# Reshaping an antibody against a bacterial monooxygenase

The target is an antibiotic biosynthesis monooxygenase from Erysipelothrix.

Target sequence: MLHKYKEIKRFEVTKDYSQIHMTNFMENSIVKGLPGFESIEMGLNSSNPDYDLVVISFTWESKEAFMNFKKSDAHLQSHKKRTPNPKILKYSATHFEVTDEWSQ

The binder is an antibody Fv that starts as: VH: QVQLVESGGGVVRPGRSLRLSCAASGFTVSSFWMNWVRQAPGKGLEWVAYIKRGGNEQYYRDSVKGRFTISRDDSKNTLYLQMNSLRTEDTAVYYCARDPVSYDSDSKKDIDTDVWGLGTTVTVSS VL: DIVMTQSPLSLSVTPGEPASISCRSSQSLLEDEDITFLDWYLQKPGHSPQLLIYLASKRASGVPDRFSGSGSGTEYTLKISRVEAEDVGVYYCMQDSYSPTTFGQGTKLEIK

In silico complex, binder last:
């Protein structure tokens, strides 16, 4: 049985940047239509006075689908020659296999 | 056979212009990040400019920004560097270089390596 | 810009003996998946540079297995297990994780 696989990206951004970041990320994402890609969701928490938290969640059909994307030439080439963005204060990512779920 | 051949170097006075050409054979230049890298006499390598594969986005080192223009002519499969307002500090051998297409450490895919020309010499002296 | 600092700047080695060159970046080159665009080049006398190592640790096609790369974050090392006469030249590390692309100063390797 294949379990779904998720990646969560967390961005702490300056207060003037959250909407721009979310719009740019969605427009520039290369995952749409890739084999085994299921969905992307974005969330915003503005409660901290010093920054906004933008959370981006990716869902893949399997760990294999996720790993095939991460190893691909397209993904590797999109990650080199980055320009530092001072509006992004912190960044982290995590990924995990979905082992249980419940919904109504 | 994959090859890059630079031309257009020479000896010029400060303030003058030169246009470097880089003719490619064996591959399509628009499919790769393409670079100009220079090396002053007795010095190390210094990146000058690159142009993004599949598009026209151009990037420059600060010391040449506004003076140099990288461009690509797809019909001639040729990369260019237009160098205006040349300074003595621009004296170097200029290399044209192709970035690799595939960097896939886990798939055991054949990796295209970078490709460099032999260089063309630019001397700016008063 | 990210500054790449190589050490030593020159190295004189007896054939058959090992050599080691280090490269330090002014800030971490890591990605969230340990992807580091850190390359090593050799420029032999009178020649254009050629790629030896990419992604910090992977040998380019045709490069002998006596060359190896390691490191992460801000510290990277190129090792030659047994130096041969054909290894003479200047070695450069280069980072391509952040724009602009930057090179180390070079390490000249000579045979003694």

The site centres on a helical stretch bearing K70, D73, L76, Q77 and H79, and the basic loop after it, with K80, K81 and R82. Nearby strands add E7, K9 and Y91.

Binder residues are marked HC (heavy chain) or LC (light chain), unmarked residues are the target's, and numbering is sequential along each chain. Every structure and every shift in binding here is computed, not measured.

## HC R53→A / LC E31→K

HC R53 in CDR-H2 pairs with D73 and touches Q77, while LC E31 in CDR-L1 pairs with R82 and hydrogen-bonds to H79. What happens when one charge is removed and the other reversed?

Predicted binding is far weaker, with no reliable placement of the antibody. Lost salt bridges and repulsion from R82 are plausible causes, though the changes cannot be separated. We keep the starting design.

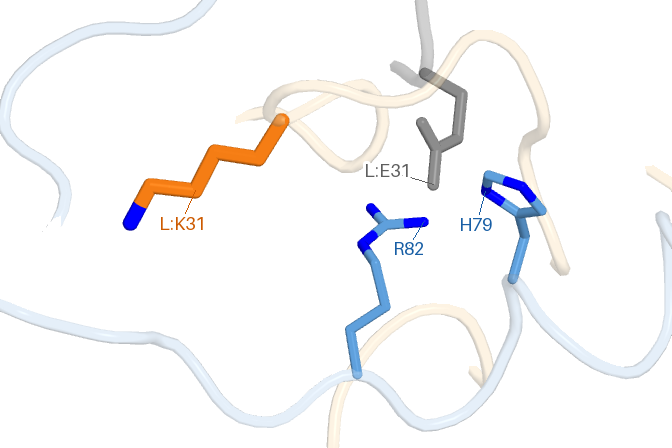
LC E31→K is overlaid on the earlier pose, with the old side chain gray, the new one orange, and target residues H79 and R82 blue. Throughout, dashed lines are the polar contacts of just the one model drawn; the text counts only contacts that most of the models share.

## HC Y50→G / HC D104→T

HC Y50 in CDR-H2 rests against K81, and HC D104 in CDR-H3 has no lasting contact. Do glycine and threonine serve better?

Predicted binding hardly moves, so neither stays. The threonine grazes D73, and HC W47 and HC Y59 now meet K81, perhaps making up for the missing ring.

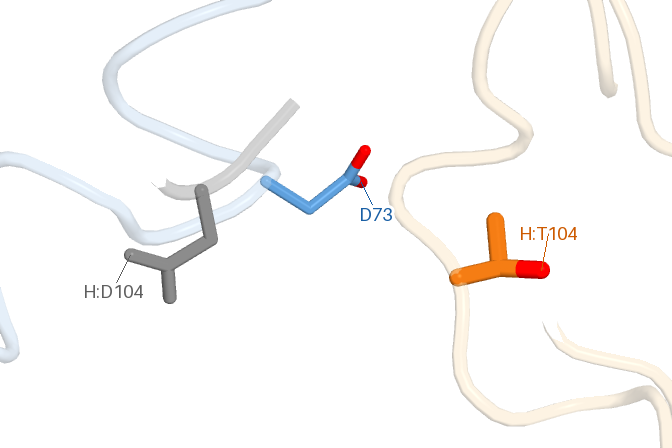
HC D104→T is shown near D73, with the old binder laid onto the new pose.

## LC D32→G

LC D32 in CDR-L1 lies near E7, another negative charge. What does removing its side chain do?

The predicted effect is neutral, and the aspartate remains. The glycine backbone hydrogen-bonds to Y91 and LC E33 pairs with K9, but LC E31 loses R82, so gains and losses may cancel.

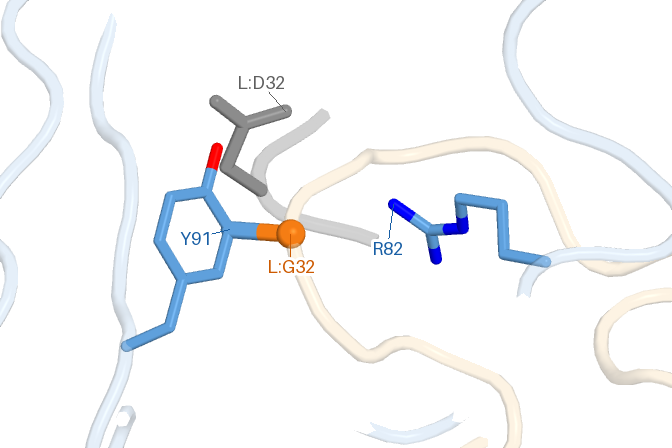
LC D32→G is shown with R82 and Y91, the old binder laid onto the new pose.

## LC F37→Y

LC F37 in CDR-L1 nestles against L76, H79 and K80. Is an added hydroxyl useful?

Predicted binding is about the same, so phenylalanine stays. Tyrosine keeps the packing and bonds to the L76 backbone, which may only repay the cost of taking its hydroxyl out of water.

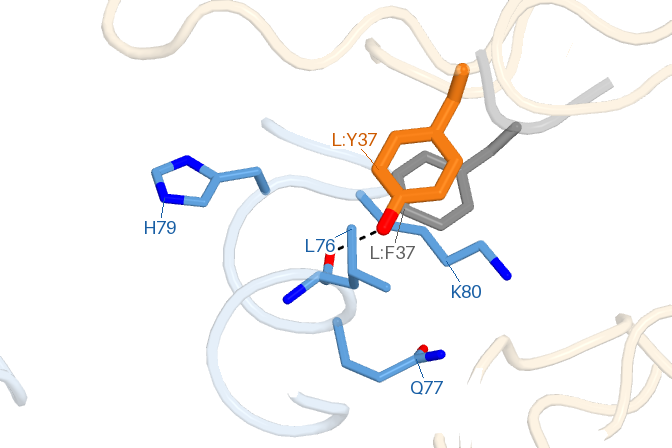
LC F37→Y is shown among L76, Q77, H79 and K80.

## LC Y98→F

LC Y98 in CDR-L3 lies against R82 and P84 and hydrogen-bonds to R82. What if its hydroxyl goes?

The predicted effect is positive, making this the best design so far. The ring keeps its packing, while LC E31 leaves R82 for N85 and I88. The hydroxyl seems dispensable, and the rearrangement may supply the gain.

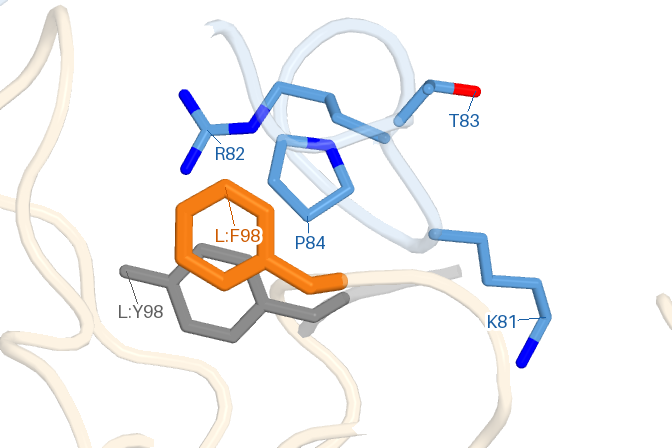
LC Y98→F is shown beside K81, R82, T83 and P84.

## LC E31→R / LC E33→D / LC F37→H / LC S97→H

LC E31 now touches N85 and I88, and LC E33 pairs with K9 and K70. LC F37 covers L76, H79 and K80, while LC S97 in CDR-L3 bonds backbone to backbone with K81 and R82. How does replacing them all play out?

The predicted effect is strongly negative, and the variant is dropped. No dependable complex emerges. An arginine near the basic loop is one suspect, as is a more polar ring against L76.

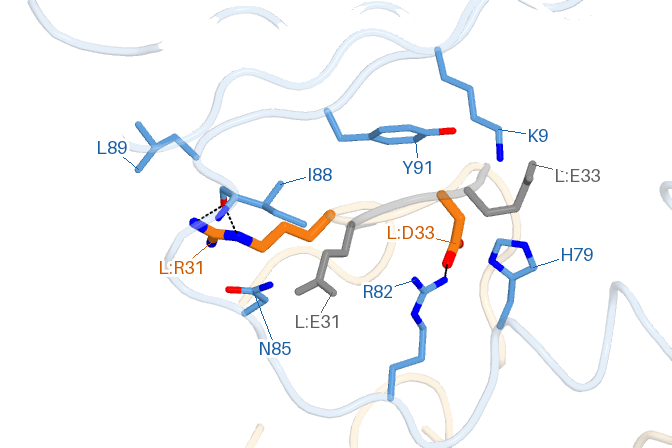
LC E33→D and LC E31→R are shown with K9, H79, R82, N85 and I88.

## LC S99→L

LC S99 in CDR-L3 touches K81 and bonds to the R82 backbone. Does a larger, nonpolar side chain matter?

Predicted binding is essentially unchanged, and the variant is set aside. Leucine makes the same contacts, probably because the hydrogen bond needs only the main chain.

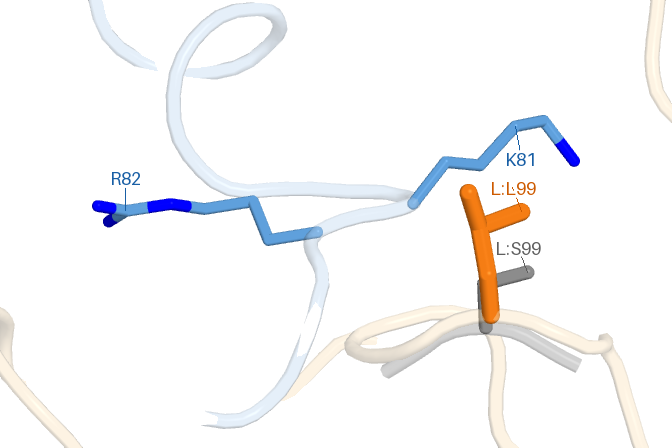
LC S99→L is shown next to K81 and R82.

## HC Y50→A / HC D99→K / LC E33→S / LC F98→V

HC Y50 leans on K81, and LC F98 on R82 and P84. HC D99 in CDR-H3 pairs with K80 and K81, and LC E33 with K9 and K70. What follows from exchanging these rings and acids?

Much weaker predicted binding follows, without a trustworthy pose, so none of this is kept. A lysine facing lysines probably repels, and the smaller residues may forfeit packing and charge pairing.

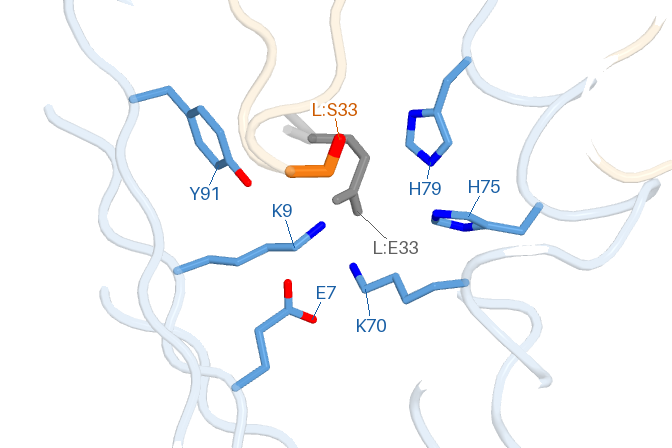
LC E33→S is overlaid on the earlier pose near E7, K9, K70, H75 and H79.

## HC R53→L / LC E31→G / LC F37→Y / LC S99→R

HC R53 pairs with D73, LC E31 meets N85 and I88, LC F37 sits against L76, and LC S99 adjoins K81 and R82. Where does this combination lead?

Predicted binding is far weaker, no convincing pose appears, and the variant is discarded. The tyrosine was neutral alone, so suspicion falls on the lost polar contacts and the arginine beside the basic loop.

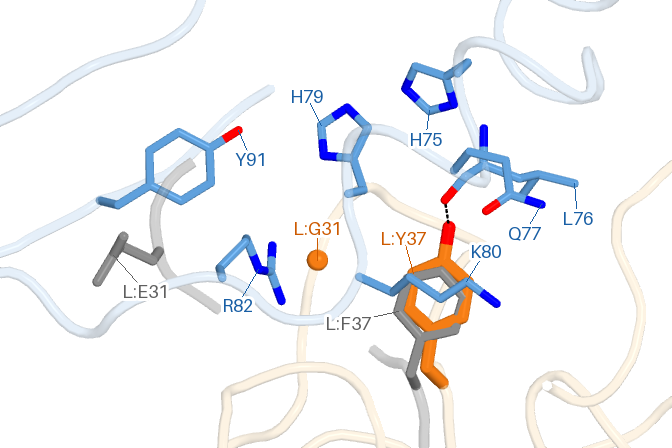
LC F37→Y and LC E31→G are shown with L76, H79, K80 and R82.

## HC P100→V / HC D112→G / LC E33→D / LC S99→L

HC P100 and HC D112 in CDR-H3 have no stable partners. LC E33 pairs with K9 and K70, and LC S99 lies along K81 and R82. What comes of altering that heavy loop and both light positions?

Predicted binding is stronger, and all four changes carry forward. LC D33 keeps the salt bridges and hydrogen-bonds to H75. HC V100 brushes K80, HC V101 reaches Q77 and HC S102 reaches D73, though HC G112 makes no contact. A better-seated CDR-H3 or the shorter acid may be responsible, since the leucine did little alone.

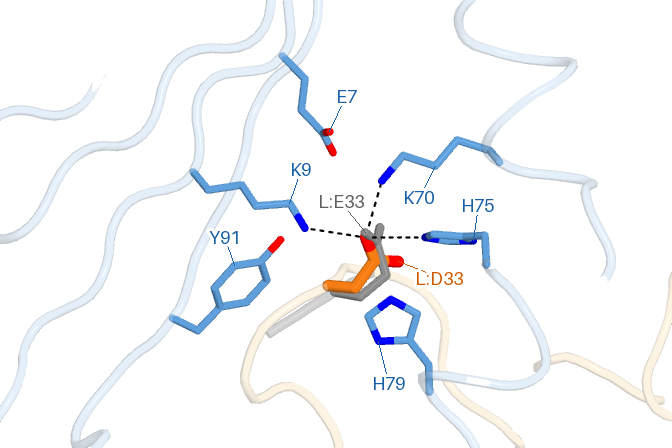
LC E33→D is shown among E7, K9, K70, H75 and H79.

## LC D34→W / LC F98→W

LC D34 in CDR-L1 sits near the like-charged E7, and LC F98 covers R82 and P84. How do tryptophans fare?

The predicted effect is sharply negative, and both are left behind. LC W34 reaches F66, M67, K70 and H95, and LC W98 adds T83, but LC E31 loses N85 and I88. Bulk may displace CDR-L1, although the contacts do not fully explain so large a drop.

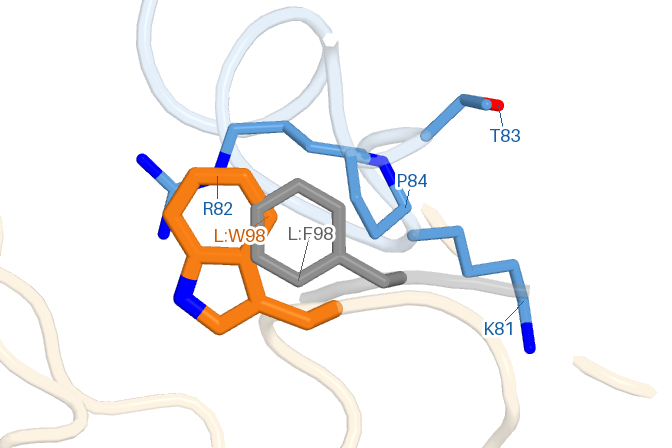
LC F98→W is shown beside K81, R82, T83 and P84.

## LC D33→Y

LC D33 engages K9, K70, H75 and H79, yet lies close to E7. Would an uncharged ring suit this mixed patch?

Predicted binding becomes much weaker, so aspartate stays. Tyrosine finds no lasting partner and the pose shifts. Attraction to the lysines apparently outweighs repulsion from E7.

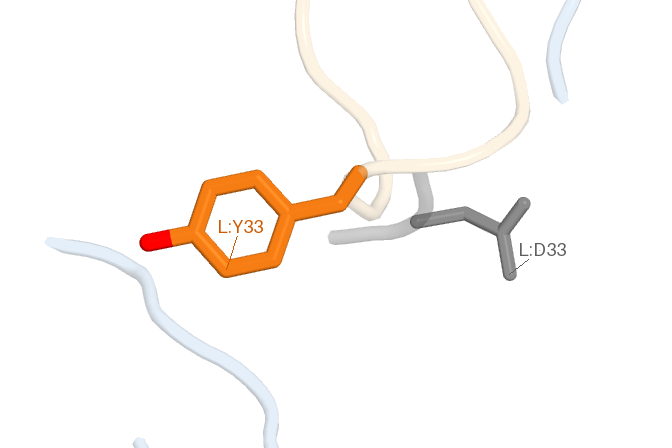
LC D33→Y is shown with the old binder laid onto the new pose and no target residue near enough to draw.

## HC I111→L

HC I111 in CDR-H3 only skims L76. Does moving its branch point make a difference?

The predicted effect is negligible, and isoleucine is retained. Leucine sits more fully against L76, but either nonpolar shape seems adequate.

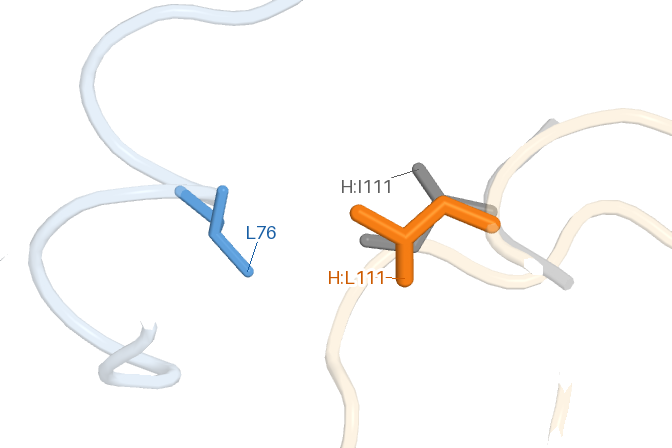
HC I111→L is shown next to L76.

## HC T113→F / LC T36→I

Neither HC T113 in CDR-H3 nor LC T36 in CDR-L1 contacts the target consistently. What do nonpolar replacements do?

The predicted effect is positive, and both are kept. HC F113 just reaches K81, while LC I36 stays out of contact. Elsewhere, HC N35 hydrogen-bonds to K81, HC D99 pairs with it, and the HC V101 backbone bonds to Q77. The benefit looks indirect and could come from either change.

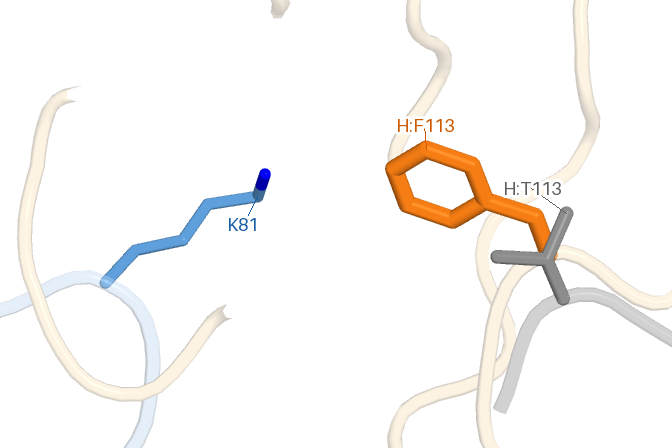
HC T113→F is shown near K81.

## What this target wants

The overall best design carries HC P100→V / HC D112→G / HC T113→F / LC E33→D / LC T36→I / LC Y98→F / LC S99→L. Its interface is confidently modelled, and predicted binding is far stronger than at the start.

Final sequence: VH: QVQLVESGGGVVRPGRSLRLSCAASGFTVSSFWMNWVRQAPGKGLEWVAYIKRGGNEQYYRDSVKGRFTISRDDSKNTLYLQMNSLRTEDTAVYYCARDVVSYDSDSKKDIGFDVWGLGTTVTVSS VL: DIVMTQSPLSLSVTPGEPASISCRSSQSLLEDDDIIFLDWYLQKPGHSPQLLIYLASKRASGVPDRFSGSGSGTEYTLKISRVEAEDVGVYYCMQDSFLPTTFGQGTKLEIK

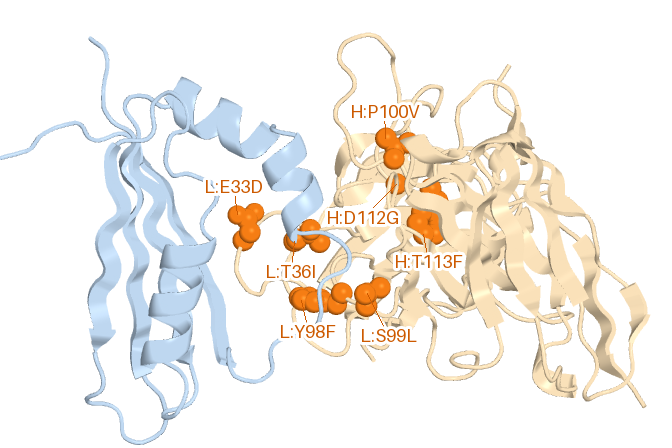
The final complex has the target in pale blue, the binder in pale orange, and side chains that differ from the start as orange spheres.

The predictions favor acids facing the target's lysines: LC D33 for K9 and K70, and HC D99 and LC D96 for K80 and K81. They also favor keeping LC E31, though it was only ever replaced alongside other residues.

Aromatic packing surrounds these charges, with LC F37 on L76 and H79, LC F98 on R82 and P84, and HC W33 on K80 and K81. HC V101, HC Y103 and HC I111 line the helical stretch. CDR-L3 grips the basic loop through backbone bonds, so LC position 99 accepts serine or leucine.

The predictions disfavor a ring in place of LC D33. Less certainly, because those changes came in groups, they disfavor new positive charges near K80–R82 and tryptophans at LC positions 34 and 98.